The target is a YlxR family protein from unclassified Eggerthella.

Target sequence: MEKRTKQRTCIECRKACQKGELIRIVRTPDGQVEYDPSGKANGRGAYLCSLACLEKALQTHKLDKALRMKVNEEDNERIAQEVMSAVLD

Starting nanobody, numbered sequentially along the chain: EVQLQESGGGLVQAGGSLRLSCAASGSVSSNDTYGWYRQAPGKQREVVAVIFSLGSTYYVDSVKGRFTISRDNAKNTVYLQMNSLKPEDTAVYYCNVNFETGINDGEWGKGTLVTVSS

Predicted complex (target, then binder):
């Protein structure tokens, strides 16, 4: 039996990582951008392998290209807060 | 393994200032992300401020313009400068580190109490 999970590429560092080890940011069908802790939210996903990669991607606007939308500074701030609030879960 | 020790809490009058310190020891890295969280009586713990490894900072709206998170990598210490304190800032403040590898891989300090009186 295969024990490997599906892999995804980090949009910042380009490393292939196990899907369960990645931070997923999703563009939902209604055009909102949000952190997806479940990995199951509907929509186009972008993956980051670490908090450092997330920081760089937010600073350099790499989510815009990956999600094919404008991701503004209010979105960046909400994403960072959502991710760091998930530490509490 | 990283150990975190907070200090600097205490009793202060509204409008006053406090500086919290979080000393990290053990397997510390400049690539780690640090945060200050707080838990008021009867409330859930909430994020207050975060400092990422490249220096990006984020704050909860209720503290913006009043609190500043900073980091001294030479001393492995993270600070929270709290100005213009209000009674609603009364809480136990916790330091948290998240290692580079992910959100669920980190450590918490034991907390330091901040009491703001009218």
């Amino acid at each position: 039996m295969e024990k490997r999970t599906k892999q995804r590429t980090c949009i910042e560092c380009r490393k292939a990582c196990q899907k369960g080890e990645l931070i997923r940011i999703v563009r939902t069908p209604d055009g909102q951008v949000e952190y997806d802790p479940s990995g199951k939210a509907n929509g186009r996903g972008a993956y980051l392998c670490s908090l450092a990669c997330l920081e760089k991607a937010l600073q350099t606007h790499k989510l815009d290209k990956a999600l094919r939308m404008k991701v503004n500074e209010e979105d960046n701030e909400r994403i960072a807060q959502e991710v760091m609030s998930a530490v509490l879960d | 393994e990283v150990q975190l020790q907070e200090s600097g809490g205490g009793l202060v009058q509204a409008g006053g200032s406090l500086r919290l310190s979080c000393a990290a020891s053990g397997s510390v890295s400049s690539n780690d992300t640090y945060g200050w969280y707080r838990q008021a009586p009867g409330k859930q713990r909430e994020v207050v401020a975060v400092i990422f490894s490249l220096g990006s900072t984020y704050y909860v709206d209720s503290v913006k313009g009043r609190f500043t998170i900073s980091r001294d990598n030479a001393k492995n210490t993270v600070y929270l400068q709290m100005n213009s304190l209000k009674p609603e800032d009364t809480a136990v403040y916790y330091c948290n580190v998240n290692f580079e590898t992910g959100i669920n891989d980190g450590e918490w300090g034991k907390g330091t109490l901040v009491t703001v009186s009218s």

Every structure and every effect on binding here is a computational prediction, with no experimental measurement behind it.

We begin with L54I, in the binder's CDR2. The leucine rests against the target's E55 and K56, and its backbone hydrogen-bonds to E55. The edit is predicted to diminish binding, so we keep the starting design. Isoleucine still touches E55, but K56 slips away, as do the backbone hydrogen bonds from binder residues 53 through 56 to E55. Branching close to the backbone may disturb the way this loop cradles the glutamate.

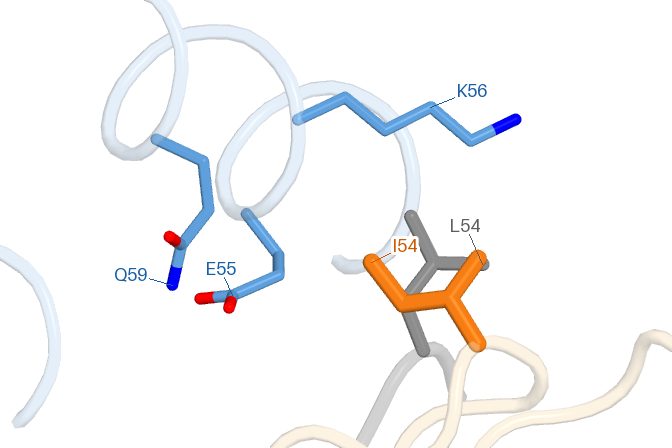
L54I beside target E55, K56 and Q59, with the old side chain in gray, the new one in orange and the target's residues in blue. Only one of the repeated predictions is pictured each time, with dashes for its possible hydrogen bonds; the text counts only contacts that most of the models share.

Round two pairs F52P with Y59F, both in CDR2. The binder's F52 lies against target L51, E55, A80 and M84, while its Y59 only grazes target Q81. This variant underperforms badly in silico, and no reliable bound structure emerges. Losing a ring with so many partners is the likelier cause, though we cannot separate the two edits.

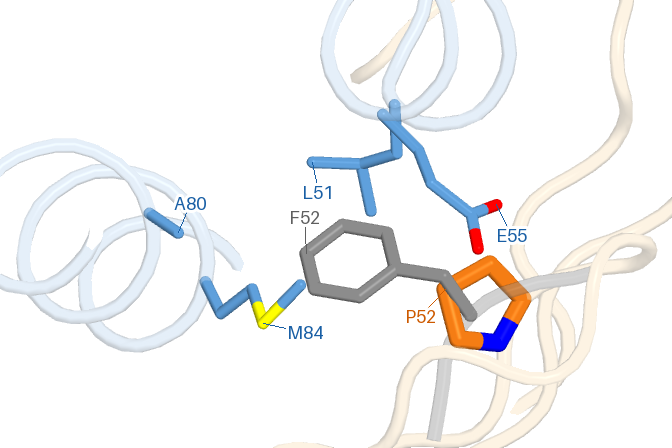
F52P, shown with target L51, E55, A80 and M84.

In round three, F52S comes with Y58G. The phenylalanine covers that same patch, and the binder's Y58 leans on target E77 and A80. Together, the edits are predicted to diminish binding sharply. Again the binder has no trustworthy placement. Removing both rings probably strips away much of the surface that fits against the target's helices, but neither edit can be blamed alone.

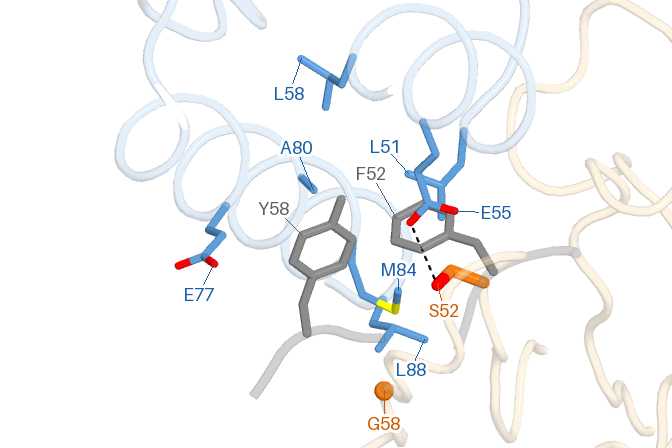
F52S and Y58G, with target L51, E55, E77, A80 and M84 among the residues drawn.

Round four takes us to CDR3, with E100A and G106Q. The binder's E100 brushes target S50 and L51, and its G106 has no lasting partner. The pair outperforms the starting design in silico, and both edits go forward. A100 only skims target S50 and A52, while Q106 hydrogen-bonds to the backbone of target V87. Elsewhere, the binder's I103 forms a backbone-to-backbone hydrogen bond with target C49, its N104 bonds to the backbone of target G20, and its Y58 reaches target M84. The loop seems better seated, whether through the glutamine, the loss of a negative charge, or both.

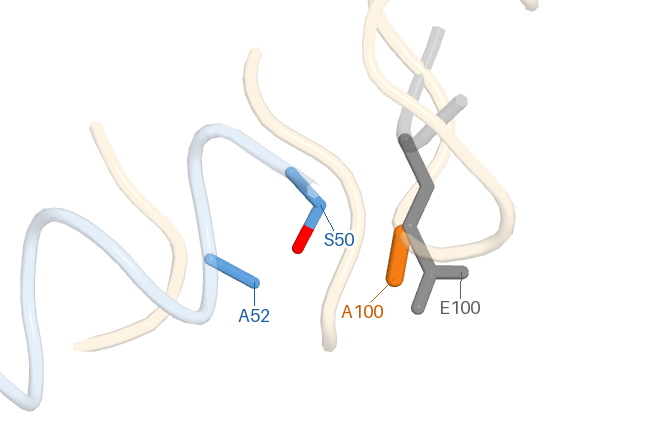
E100A, next to target S50 and A52.

Round five tries Y58L, where the tyrosine now contacts target E77, A80 and M84. Predicted binding is essentially unchanged, and the tyrosine stays. Leucine settles against target A80 and Q81, and the binder's framework residue Y37 loses touch with target V87. Apparently an aromatic ring is not essential at position 58.

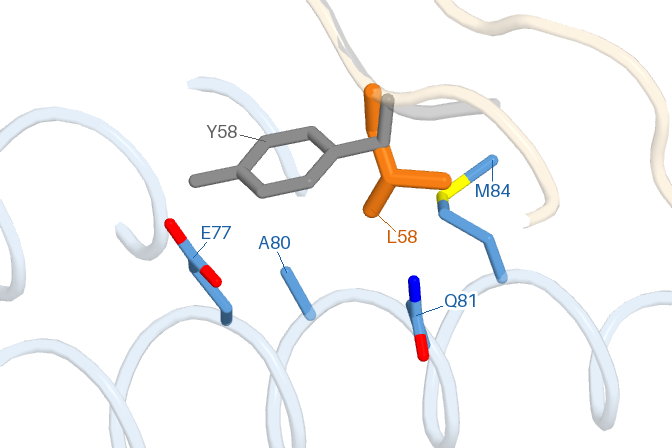
Y58L among target E77, A80, Q81 and M84.

Round six is G102D, at a CDR3 glycine that lightly touches target C49 and S50. Here the edit is predicted to diminish binding greatly, and we leave it behind. Aspartate finds no stable partner, the neighboring I103 loses its backbone bond to target C49, and the binder's Y58 leaves target M84. Glycine may give the loop the room or the backbone shape it needs to approach so closely.

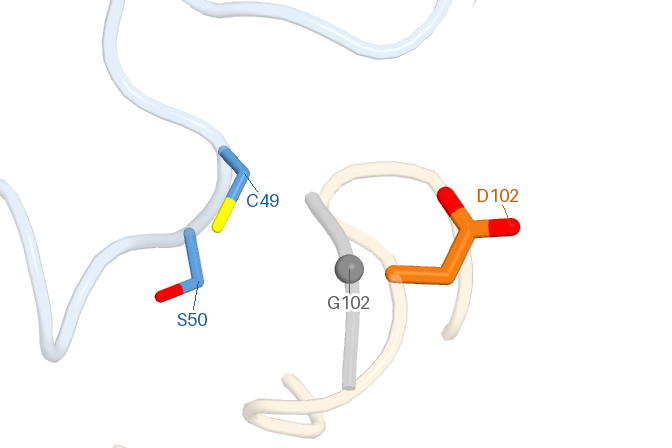
G102D, beside target C49 and S50.

Two positions along, round seven makes N104D. The asparagine hydrogen-bonds to the backbone of target G20. The variant underperforms the best design so far in silico. Aspartate holds no lasting contact, and the binder's Y37 and Y58 lose some of their packing. Unlike an amide, a carboxylate cannot donate a hydrogen bond, and the charge on nearby target E21 may also repel it.

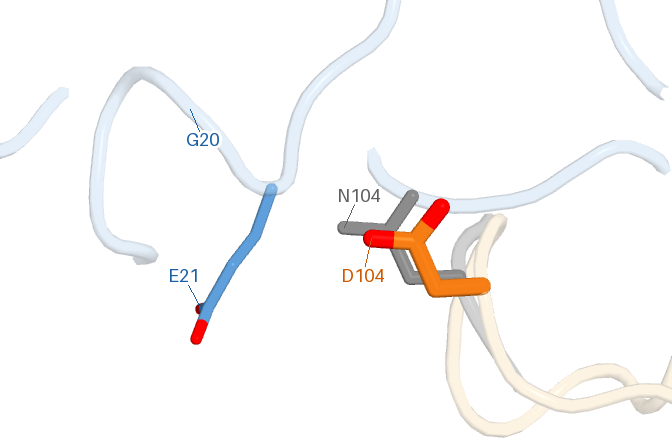
N104D, with target G20 and E21.

For round eight we have I103P. This CDR3 isoleucine nestles against target E21, L22, I23 and L51, and makes the backbone bond to C49. Proline is predicted to diminish binding, so isoleucine remains. The new residue keeps target E21, L22 and I23 but gives up L51 and C49, and the binder's Y58 shifts toward target Q81. That fits the chemistry, since proline has a shorter reach and no backbone NH to donate.

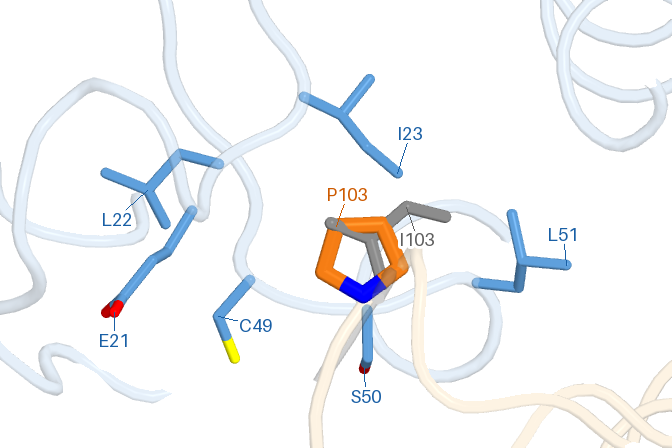
I103P against target E21, L22, I23, C49, S50 and L51.

Round nine returns to CDR2 with L54T. At this stage the leucine touches target E55 and Q59, and its backbone bonds to E55. In silico, threonine underperforms and is set aside. It makes its own hydrogen bond to E55, but the leucine's packing disappears, along with the bonds from the binder's S53 to that glutamate. The new polar contact seems a poor trade for what is lost.

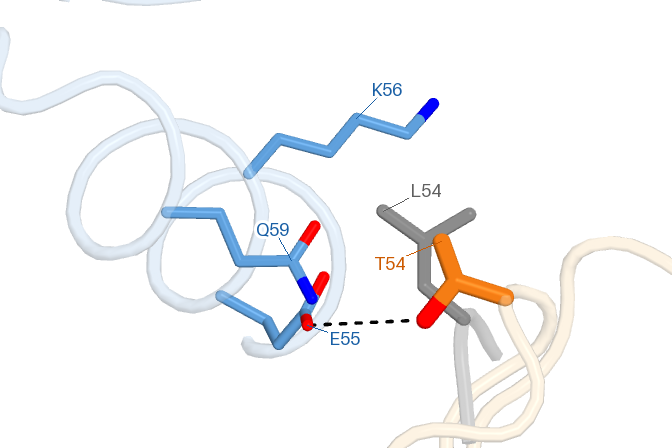
L54T near target E55, K56 and Q59.

Round ten brings Y58R, replacing the tyrosine that lies on target E77, A80 and M84. This edit is predicted to boost binding, and it joins the best design so far. Arginine forms salt bridges with target E55 and E77 while still lying across A80 and M84. A long hydrocarbon stem with a positive tip plausibly suits a nonpolar patch flanked by acids. The loop adjusts too: the binder's S53 and L54 give up their hydrogen bonds to E55, and L54 now rests on target K56.

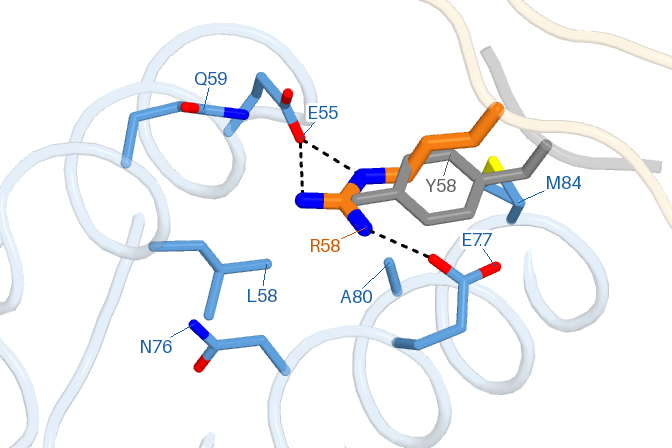
Y58R, with target E55, E77, A80 and M84 among the surrounding residues.

Round eleven combines F52K and I103L. The binder's F52 contacts target L51 and E55, and its I103 contacts target I23 and L51 and bonds to the C49 backbone. The combination underperforms by a wide margin in silico, yielding no dependable complex, and we keep neither edit. Putting a charge beside target L51 looks more disruptive than exchanging two similar hydrophobic residues, but that is only an inference.

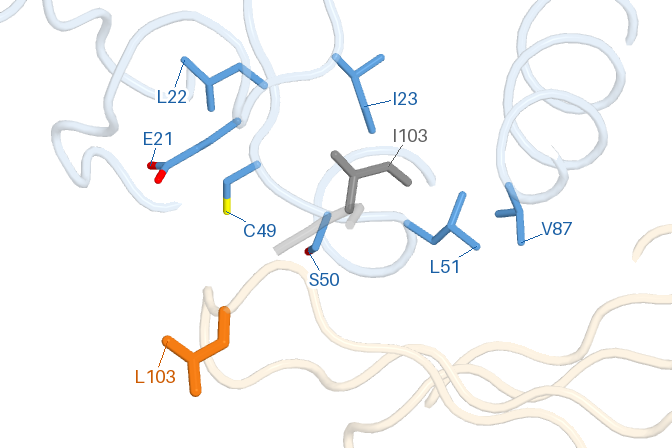
I103L laid onto the earlier design's pose, with target residues including I23, C49 and L51.

In round twelve we meet L54I again, now with R58 in place and the leucine touching only target K56. This time it outperforms the best design so far in silico, and we carry it forward. Isoleucine spreads across target E55, K56 and Q59. Why the reversal? In round one, the edit cost the loop its backbone bonds to E55. Here those from positions 53 and 54 are already gone and arginine holds the glutamate, so isoleucine probably adds packing with little to lose.

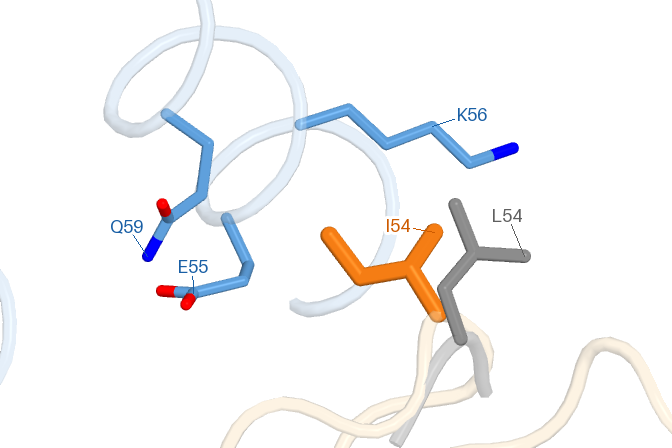
L54I, set against target E55, K56 and Q59.

Round thirteen is R58K. The arginine bridges target E55 and E77 and covers A80 and M84. Conservative as it looks, the edit is predicted to diminish binding steeply. Lysine retains the E77 salt bridge and the packing, but lets go of E55. Positive charge alone seems insufficient, and arginine's broad guanidinium group may be what spans the two glutamates.

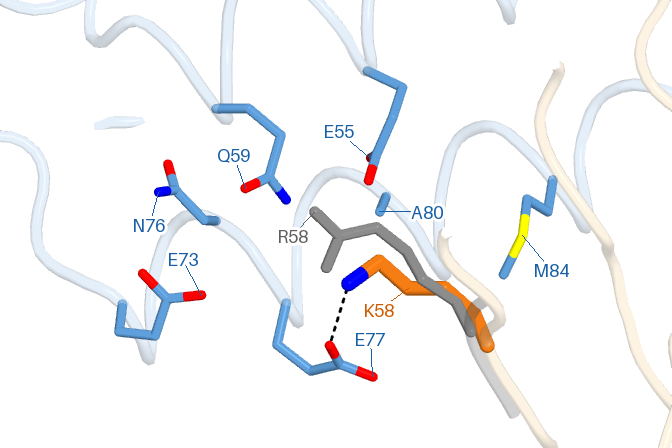
R58K, with target residues including E55, E77, A80 and M84.

Round fourteen tries R58F on that same bridging arginine. Phenylalanine underperforms heavily in silico. It touches target Q81 and M84 and can form no salt bridge. The binder's I54 also loses target K56, and its Y59 loses a backbone bond to target Q81. Nonpolar packing apparently cannot replace the charge pairing.

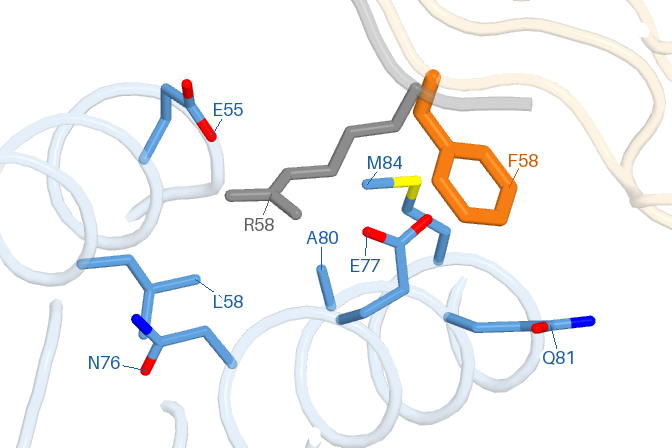
R58F, with target E55, E77, Q81 and M84 among the residues shown.

With R58Y, round fifteen swaps the arginine between target E55 and E77 for the original tyrosine. The result is a large predicted drop, as the edit diminishes modelled binding, and R58 stays. Tyrosine hydrogen-bonds to E55 and covers target A80 and M84, but the salt bridges vanish and the binder's I54 again loses target K56. As in round one, isoleucine at 54 fares poorly alongside tyrosine at 58, suggesting that its benefit depends on the arginine.

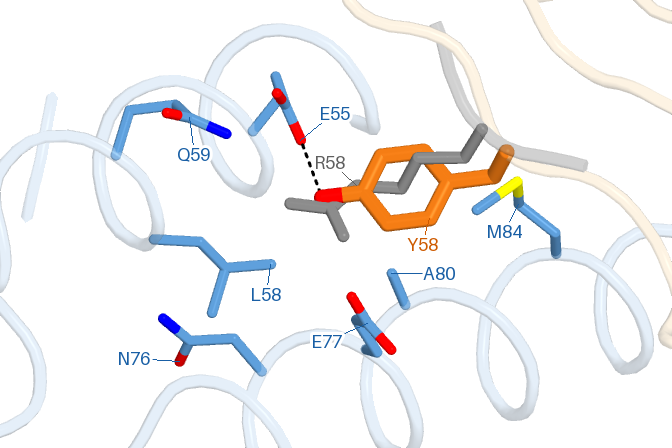
R58Y, surrounded by target residues including E55, E77, A80 and M84.

Round sixteen makes F52N on its own, where the binder's ring sits on target L51, E55 and M84. Asparagine is predicted to diminish binding severely, and no credible bound arrangement is found. With nothing else changed, we can assign this loss to position 52. A small polar amide probably cannot fill the largely hydrophobic site, which also fits the earlier variants carrying proline, serine or lysine there.

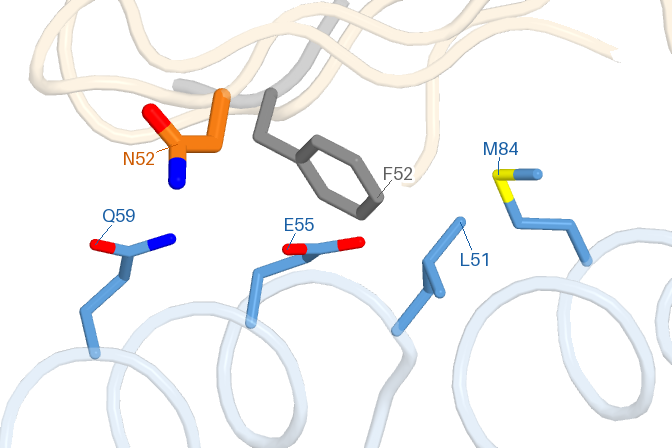
F52N, with target L51, E55, Q59 and M84.

Round seventeen is A100V, at the CDR3 alanine that just brushes target C49 and S50. Valine performs about equally in silico, so we retain alanine. It skims the same residues plus target A52. The binder's N98 and N104 gain hydrogen bonds to the backbones of target L51 and G20, while its F52 loses target M84. These shifts may simply cancel, at a position that makes little contact itself.

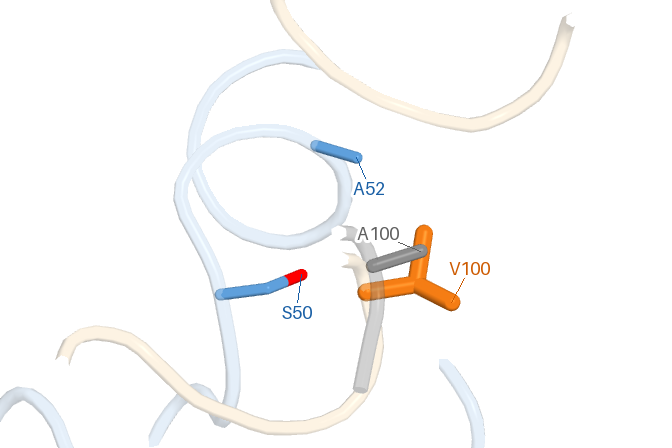
A100V, beside target S50 and A52.

The best design overall is the one from round twelve, carrying L54I, Y58R, E100A and G106Q. It far outperforms the starting design in silico, and its interface is predicted with confidence.

Final sequence: EVQLQESGGGLVQAGGSLRLSCAASGSVSSNDTYGWYRQAPGKQREVVAVIFSIGSTRYVDSVKGRFTISRDNAKNTVYLQMNSLKPEDTAVYYCNVNFATGINDQEWGKGTLVTVSS

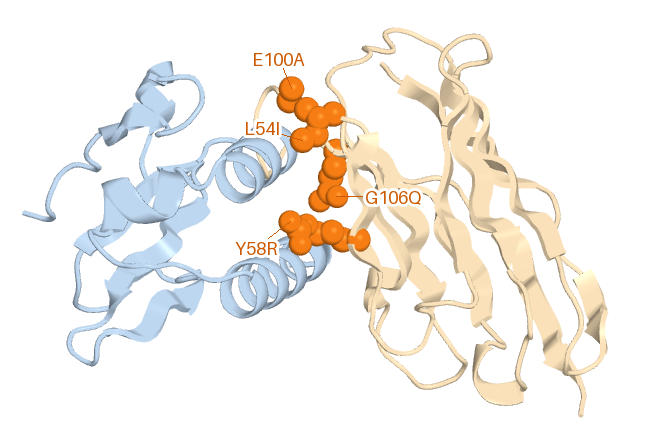
The whole final complex, with the target in pale blue, the binder in pale orange and the side chains that differ from the start as orange spheres.

So what does this target want from a binder? The predictions favor a large hydrophobic ring at binder position 52, over target L51 and M84, and arginine at 58, reaching both target E55 and E77. With that arginine present, they favor isoleucine at 54, against target E55, K56 and Q59. Around this core, the binder's S56 hydrogen-bonds to target E55, its K64 pairs with target E77, and its Y37, R45, V50 and W108 cover the target's hydrophobic stretch of M84, V87 and L88, though none of these was varied.

In CDR3, the predictions favor glycine at 102 and isoleucine at 103, which lies against target I23 and L51 with its backbone free to bond to C49. Asparagine is preferred to aspartate at 104. A small nonpolar residue suits 100, and glutamine at 106 reaches the backbone of target V87, although the benefit of those two was seen only jointly.

The predictions argue against small or polar replacements at 52, threonine at 54, lysine or an aromatic ring in place of R58, aspartate at 102 or 104, and proline at 103. They also favor choosing positions 54 and 58 together, because the same edit can help or hurt depending on its neighbor.